# Fitting a small helical protein to a greasy, arginine-rich surface

Some protein surfaces ask two things of a binder at once. The site studied here has exposed phenylalanines, leucines and methionines, which favor oily partners, and close beside them a cluster of arginines and lysines, which favor acidic ones. A binder has to bury grease against grease and still place its charges well.

The target is the putative ribonucleotide transport ATP-binding protein mkl, from bacteria; the sequence shown may be only one domain of it. Proteins of this family use ATP to power transport across membranes.

Target sequence: MIEVRDLWKSFGTNQVLKGITLDVPKGNTYVVLGGSGSGKTVLMKHVIGLLKPDRGTVRVGEHEISTLTGRELNEARRMFGMVFQGAALFDSMNVFDNVAFPLREKRRGTRLAAAEVRKRVIDKLAVVDLGEEVLGRWPAELSGGMRKRVALARALVSDPQVVLYDEPTTGLDPITTNYVDEMIVHAKERLGITSMVISHDIASAFRVADRLAVLYDGHLAAEGTPAEVRQSKDPFVQRFLSTWFEKQ

The binder is a 68-residue minibinder built from helices. Its long second helix lies over the oily patch, an acidic stretch before that helix faces the arginines, and the last helix covers a further edge of the site.

Starting binder sequence: QDDDDDDDDDEDYADLIWTAMMLAFFLGGEEARRLFRRDPGSLSRAELRALVEKLEAAFERRLEEEER

This is the structural model for those sequences.
Amino acid sequence: MIEVRDLWKSFGTNQVLKGITLDVPKGNTYVVLGGSGSGKTVLMKHVIGLLKPDRGTVRVGEHEISTLTGRELNEARRMFGMVFQGAALFDSMNVFDNVAFPLREKRRGTRLAAAEVRKRVIDKLAVVDLGEEVLGRWPAELSGGMRKRVALARALVSDPQVVLYDEPTTGLDPITTNYVDEMIVHAKERLGITSMVISHDIASAFRVADRLAVLYDGHLAAEGTPAEVRQSKDPFVQRFLSTWFEKQ
Amino acid sequence: QDDDDDDDDDEDYADLIWTAMMLAFFLGGEEARRLFRRDPGSLSRAELRALVEKLEAAFERRLEEEER
């Protein structure tokens, strides 16, 4: 579903990505682990076409994102749902309105009936384990975990082919982190959604990933299934993961 | 509305909002706070397109600064 090939990116003398090659198979959750400055945000910007590579290509489904611009790029972006760090809900809208707005109600030729919009919103909230009782609530009335679930429901409401998660568990306590991890797993299981996650939360990554990579200094220091990455011989990967094992 | 024609110029309102959210999020700061405090339904397509263009220009400027 997502194919990145020999991807390089520099900003002046700062080489941020140094020949990244990875594949996200359809229906998989792929986690890119890395610390601050590892390049994971720059990688995600390339997947959504905000940045153009110095070398290499990015394909998502049938689209070579790395070469698209303008209207073609905007149309290709309909494949994506995004869950931003901090949820990014509109404070002026309740849960119903936050989830519903991507359904293109403004266009006459594509306007869904109000009952169909409501059904889709309720169905996607159910995917993230939220009931109808939240529909009238405002973002300020929600816990951090609930805001993330609403944000995912919004990302899912247009039936995207790929969901992108930007640091979904950052700043959350362990109980809320598990709640968010279950959300990611359940969305994949219930919808077969393809996902890419950028994160520095090692425990979360190992709970949600079908495949994961450790991004360090612009290259993939390890990549594979959780079991394969856990057994990596790379010294940085061993040190990076050892901080997690020490916290048992 | 019927201001849609058959040409390539027609952008979906939802696509413009998604693009604005994406750009504002990666830029951060004032633009992100302003976008998420607003009612997206209160913007016309022309206003939203102008906002996206402003955000794109700001994003491009940020990239130029990072190249230094």

The structures, and every verdict on whether a change helped, hurt or preserved binding, were computed, not measured. Whether any of these designs really binds is unknown. At each step, substitutions were made in the template, meaning the best design so far, and the result was compared with it. Try to guess each outcome before reading on.

## Step 1: p.Ala14Val

Ala14 sat near the start of the binder's second helix and had no lasting contact with the target. The substitution p.Ala14Val made this small side chain slightly bulkier and kept it nonpolar.

The variant was predicted to bind about as well as the template, which stayed unchanged. Val14 found no lasting partner either. Nearby, the binder's Trp18 gained contact with target Pro102 but lost Arg77 and Met82, and Met22 lost Ile48. A little extra bulk probably counts for little where the side chain reaches nothing.

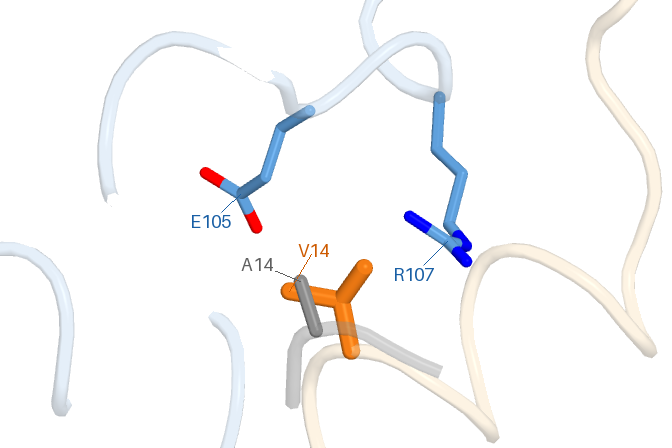
The p.Ala14Val substitution near target residues Glu105 and Arg107, with the old binder laid onto the new pose; the old side chain is gray, the new one orange and the target blue. Throughout, dashed lines are the polar contacts of just the one model drawn; the description keeps to bonds found in a majority of the models.

## Step 2: p.Phe25Tyr

Phe25, further along the same helix, rested against the target's Phe84, Gln85 and Asp166. Two of those neighbors are polar, yet phenylalanine can offer them only an oily ring. The substitution p.Phe25Tyr kept the ring and added a hydroxyl group.

By the model, this variant was far more likely to bind, and it became the template. Tyr25 kept all three contacts, and its side chain gained hydrogen bonds to Asp166 and to the backbone of Gln85. Since this was the only substitution, the predicted gain belongs to it. The likely reason is that the hydroxyl satisfied polar partners that phenylalanine had left unanswered.

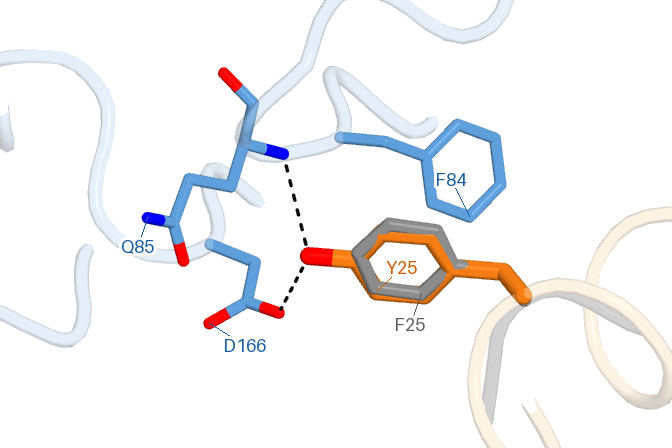
The p.Phe25Tyr substitution beside target residues Phe84, Gln85 and Asp166.

## Step 3: p.Phe36Gln + p.Glu67Asn

Phe36, in the third helix, lay against target Ala88 and Phe90, and its backbone hydrogen-bonded with that of Asp91. Glu67, near the end of the last helix, touched Phe11 and hydrogen-bonded through its side chain to the backbone of Gly12. The pair p.Phe36Gln + p.Glu67Asn put a polar side chain in place of the ring and a neutral one in place of the acid.

The predicted binding was essentially level with the template's, so neither substitution was carried forward. Gln36 gave up Phe90 but kept Ala88 and the backbone bond. Asn67 kept both of its predecessor's contacts, probably because it too is polar and can hydrogen-bond. Elsewhere, Asp10 lost its contacts with Arg71, including a salt bridge.

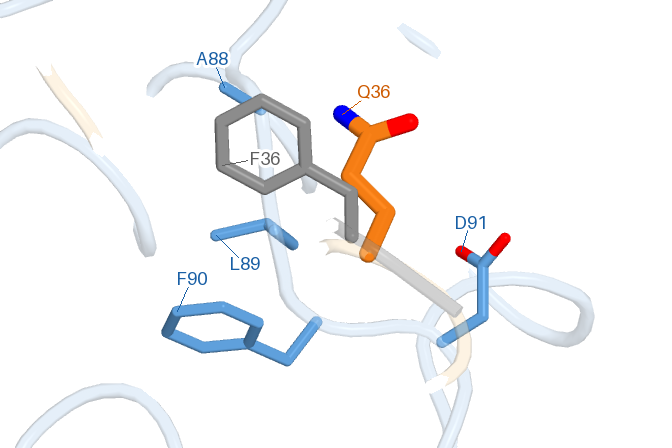
The p.Phe36Gln substitution near target residues Ala88, Leu89, Phe90 and Asp91.

## Step 4: p.Asp4Ser + p.Ile17Met + p.Pro40Glu + p.Glu67His

Asp4, in the first helix, touched nothing on the target. Ile17, in the second, packed against Phe90 and Phe101. Pro40, in a loop, covered Phe90 and Met93, while Glu67 held Phe11 and the backbone of Gly12. The set was p.Asp4Ser + p.Ile17Met + p.Pro40Glu + p.Glu67His.

The model saw no real difference in binding, and the template stood. Met17 kept both phenylalanines, as one oily side chain can often replace another. Glu40 lost the packing on Phe90 and Met93, though its backbone hydrogen-bonded to Ser92. His67 made only slight contact with Ser10, Phe11 and Gly12. With four changes together, small gains and losses could have canceled unseen.

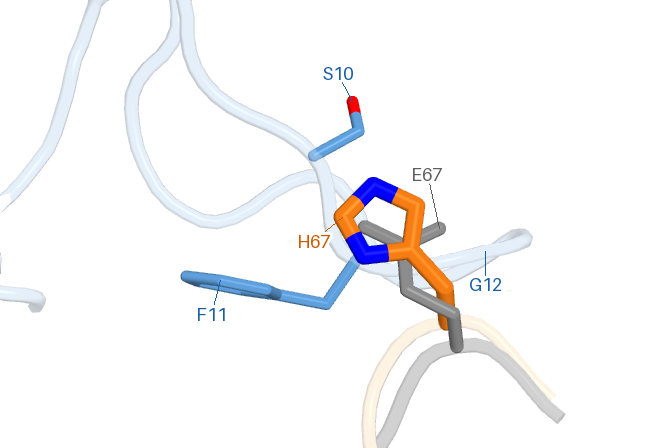
The p.Glu67His substitution near target residues Ser10, Phe11 and Gly12.

## Step 5: p.Glu11Leu + p.Pro40Val

Glu11, in the loop before the second helix, lay against target Arg71 and hydrogen-bonded to Asn74. Pro40 still covered Phe90 and Met93. The substitutions p.Glu11Leu + p.Pro40Val placed an oily side chain at each position.

This pair was predicted to bind better than the template and replaced it. The contacts do not explain why: Leu11 made no lasting contact in place of the two it lost, and Val40 kept Phe90 but not Met93. Met21 did gain contact with Arg154. The two substitutions were never separated, so the credit cannot be assigned to either.

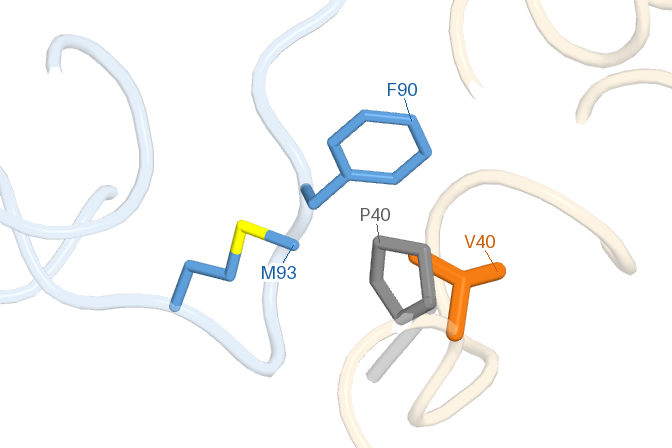
The p.Pro40Val substitution near target residues Phe90 and Met93.

## Step 6: p.Ala14Gly + p.Ile17Leu + p.Phe36Gln + p.Leu63Val

In the new template, Ala14 touched target Pro102, Ile17 packed on Phe90 and Phe101, and Phe36 covered Ala88 and Phe90. Leu63, in the last helix, met Leu51. The set was p.Ala14Gly + p.Ile17Leu + p.Phe36Gln + p.Leu63Val.

Predicted binding was roughly unchanged, and none of the four was kept. Leu17 and Val63 preserved their predecessors' contacts, plausibly because each swap exchanged one oily side chain for another. Gln36 again lost Phe90 and kept the rest. Gly14 lost Pro102, but its backbone hydrogen-bonded with that of Arg104.

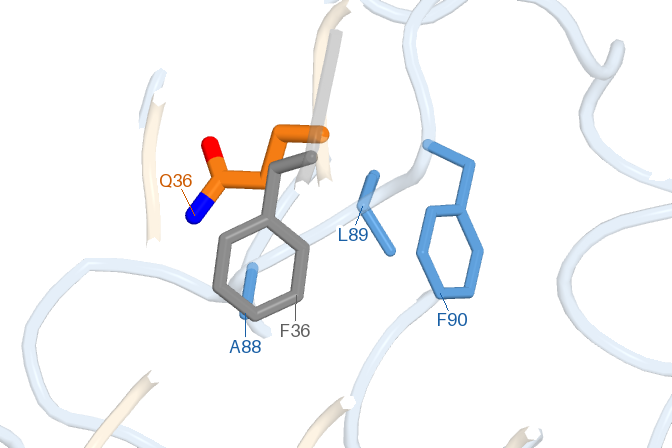
The p.Phe36Gln substitution near target residues Ala88, Leu89 and Phe90.

## Step 7: p.Tyr13Trp

Tyr13, at the start of the second helix, only grazed target Arg104. The substitution p.Tyr13Trp offered a larger aromatic surface.

The variant was judged about as likely to bind as the template, which was retained. Trp13 did pack on both Phe101 and Arg104, as its size would allow, so a fuller set of contacts did not by itself bring a better prediction.

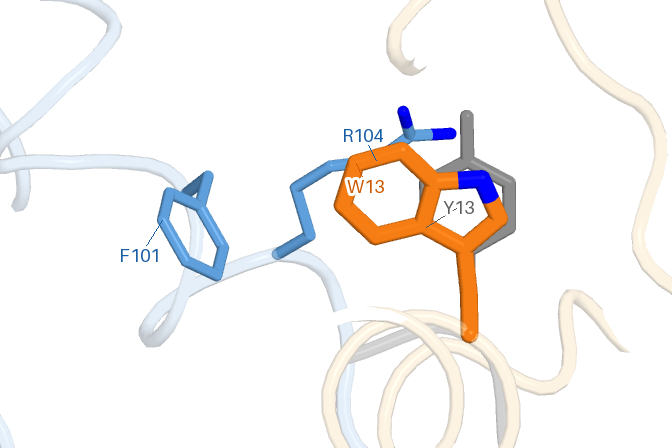
The p.Tyr13Trp substitution near target residues Phe101 and Arg104.

## Step 8: p.Tyr13Trp + p.Asp15Glu + p.Ile17Leu + p.Glu66Met

The same tryptophan returned in company. Asp15 formed a salt bridge with target Arg78, Ile17 lay on Phe90 and Phe101, and Glu66, in the last helix, rested against Phe11, an oily partner for a charged residue. The set was p.Tyr13Trp + p.Asp15Glu + p.Ile17Leu + p.Glu66Met.

The combination was predicted to bind better, and it became the template. Trp13 again reached Phe101 and Arg104, Glu15 kept the salt bridge, and Leu17 and Met66 kept their predecessors' contacts. Trp18 also gained Phe80. Methionine may suit Phe11 better than a charged side chain does, but that is only an inference. The tryptophan alone had made no difference, and the contacts do not show which partner, or which combination, mattered.

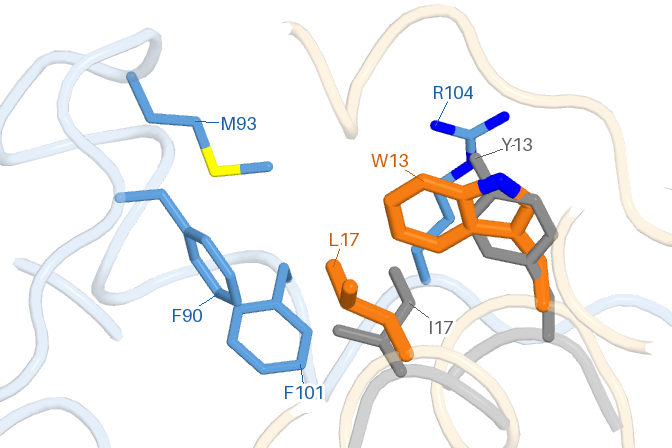
The p.Tyr13Trp and p.Ile17Leu substitutions near target residues Phe90, Met93, Phe101 and Arg104.

## Step 9: p.Asp12Gln + p.Glu15Leu + p.Leu23Pro + p.Glu67Lys

Asp12, just before the second helix, lay on target Arg107 but also close to Glu105, which carries the same charge. Glu15 held its salt bridge with Arg78, Leu23 lightly touched Leu50 from within the second helix, and Glu67 hydrogen-bonded to the backbone of Gly12. The set was p.Asp12Gln + p.Glu15Leu + p.Leu23Pro + p.Glu67Lys.

The model rated this variant far less likely to bind, and the template stayed. It could not place the variant reliably on the target, so there are no new contacts to interpret. Proline within a helix usually disrupts it, which makes p.Leu23Pro a natural suspect, but the loss of acidic groups may also have contributed.

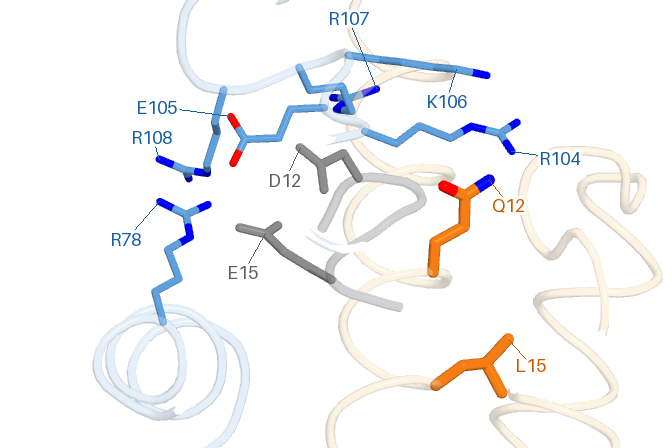
The p.Asp12Gln and p.Glu15Leu substitutions near target residues Arg78, Arg104, Glu105, Lys106, Arg107 and Arg108, with the variant laid onto the template's pose.

## Step 10: p.Asp12Ser + p.Leu63Val

Asp12 was again between attraction to Arg107 and repulsion from Glu105, and Leu63 packed on Leu51. The pair p.Asp12Ser + p.Leu63Val removed a charge and trimmed an oily side chain.

No meaningful change in binding was predicted, and the template was kept. Ser12 still rested on Arg107, while Val63 only brushed Phe11 and Leu51. Asp10 gained a salt bridge with Arg107. Losing both the attraction and the repulsion at position 12 may have come out nearly even.

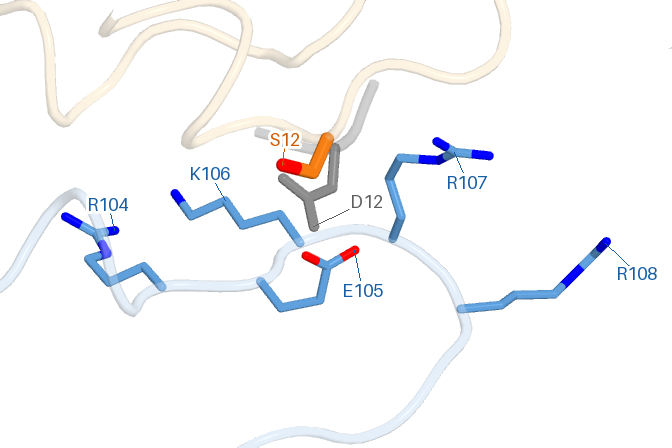
The p.Asp12Ser substitution near target residues Arg104, Glu105, Lys106, Arg107 and Arg108.

## Step 11: p.Glu67Asn

Glu67 hydrogen-bonded through its side chain to the backbone of target Gly12. Here p.Glu67Asn was tried alone.

Asparagine was expected to bind about as well as glutamate, and the template did not change. Asn67 kept the hydrogen bond and also touched Phe11. A polar side chain seems to be enough here, without a negative charge.

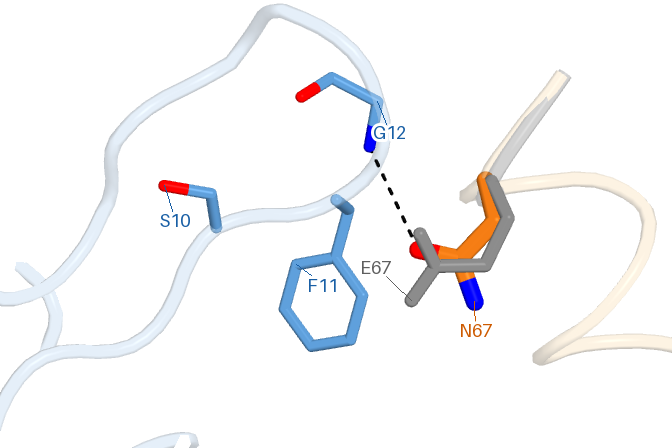
The p.Glu67Asn substitution near target residues Ser10, Phe11 and Gly12.

## Step 12: p.Asp12Ser

This step isolated p.Asp12Ser, again replacing an aspartate that lay on Arg107 and near Glu105.

By the model, the serine variant was neither more nor less likely to bind, so aspartate remained in the template. Ser12 lost Arg107 and only skimmed Glu105. As before, the lost attraction was probably offset by the relieved repulsion.

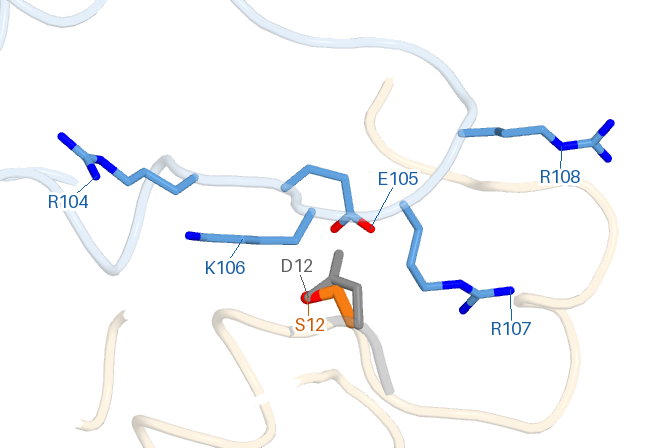
The p.Asp12Ser substitution, made alone, near target residues Arg104, Glu105, Lys106, Arg107 and Arg108.

## Step 13: p.Asp9Ser + p.Glu15Asp

Asp9, in the acidic loop, made slight contact with target Arg71, and Glu15 bridged to Arg78. The pair was p.Asp9Ser + p.Glu15Asp.

Binding was predicted to hold steady, and the template stood. Ser9 touched nothing lasting, while Asp15 kept the salt bridge, as expected when one acid replaces another.

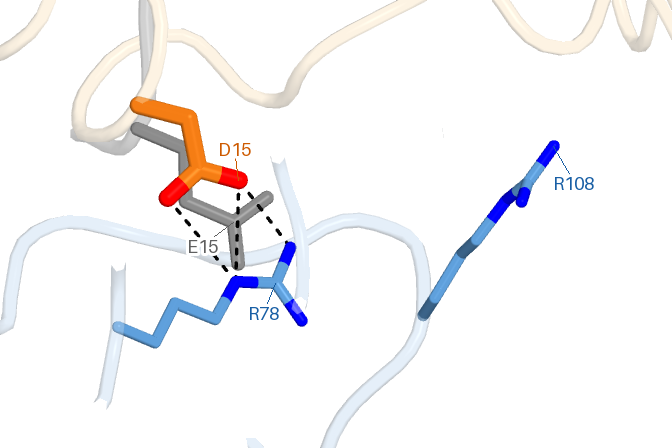
The p.Glu15Asp substitution near target residues Arg78 and Arg108.

## Step 14: p.Phe36Gln

Phe36 still covered Ala88 and Phe90 and shared a backbone hydrogen bond with Asp91. This time p.Phe36Gln stood alone.

The prediction was again a near tie, and phenylalanine stayed in the template. Gln36 lost Phe90 but kept Ala88 and the backbone bond. Trp18 also lost Phe80, and Met21 lost Phe101. The contacts that remained may explain the tolerance.

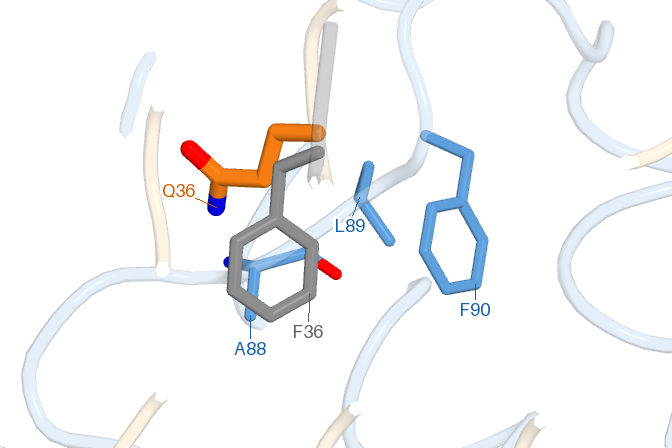
The p.Phe36Gln substitution, made alone, near target residues Ala88, Leu89 and Phe90.

## Step 15: p.Asp9Ala

Asp9 had only its faint contact with Arg71. The substitution p.Asp9Ala removed the charge altogether.

The variant was predicted to bind much as the template did, and it was not adopted. Ala9 hydrogen-bonded to Arg71 through its backbone, which does not depend on an acidic side chain.

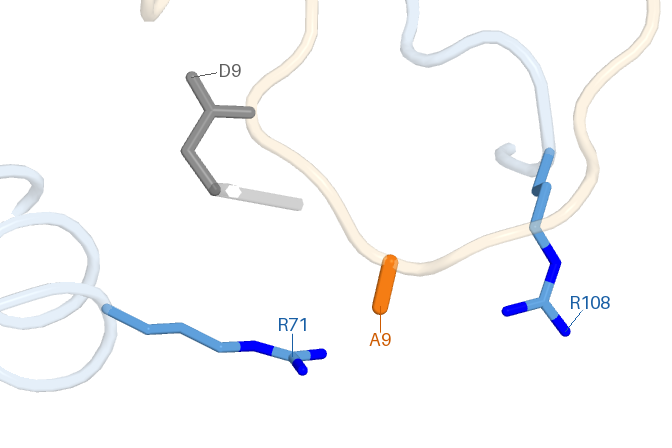
The p.Asp9Ala substitution near target residues Arg71 and Arg108, with the old binder laid onto the new pose.

## The best design and what this target wants

The best design was the template set at step 8. It carried p.Glu11Leu, p.Tyr13Trp, p.Asp15Glu, p.Ile17Leu, p.Phe25Tyr, p.Pro40Val and p.Glu66Met, and was predicted to bind far better than the starting binder.

Best design sequence: QDDDDDDDDDLDWAELLWTAMMLAYFLGGEEARRLFRRDVGSLSRAELRALVEKLEAAFERRLEEMER

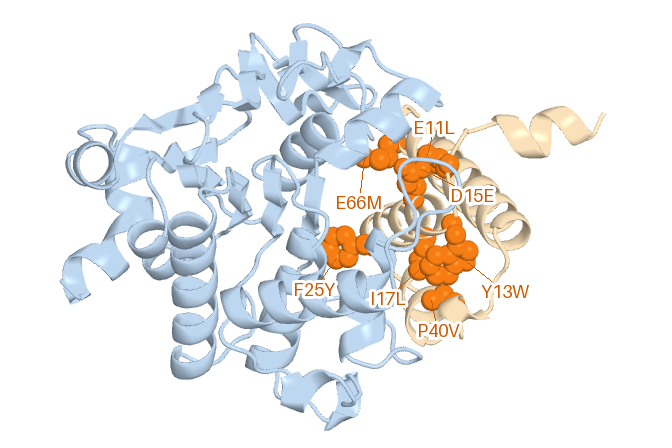
The whole complex, with the target in pale blue, the binder in pale orange and the side chains that differ from the start shown as orange spheres.

The predictions favored a second helix that is oily along its contact face. Trp18, Met21, Met22 and Phe26 made much of the modelled contact there, though none was varied, so their importance is inferred from contacts alone. Position 17 suited an oily side chain: isoleucine, leucine and methionine all kept its two phenylalanines, and nothing polar was tried.

The clearest lesson was at position 25, where an aromatic ring with a hydroxyl group suited a spot lined by Phe84, Gln85 and Asp166. Position 15 favored an acid facing Arg78, and either aspartate or glutamate served. Position 67 favored a polar side chain that could reach the backbone of Gly12.

Other positions were forgiving. Asp9 and Asp12 could lose their charge, and Phe36 could become glutamine, with little predicted cost. Leucine at 11, valine at 40 and methionine at 66 appeared only in successful combinations, so their separate value remains open.

What to avoid is less certain, because the one large predicted loss combined four changes. It still advises caution about placing proline inside the second helix, or giving up the acid at position 15.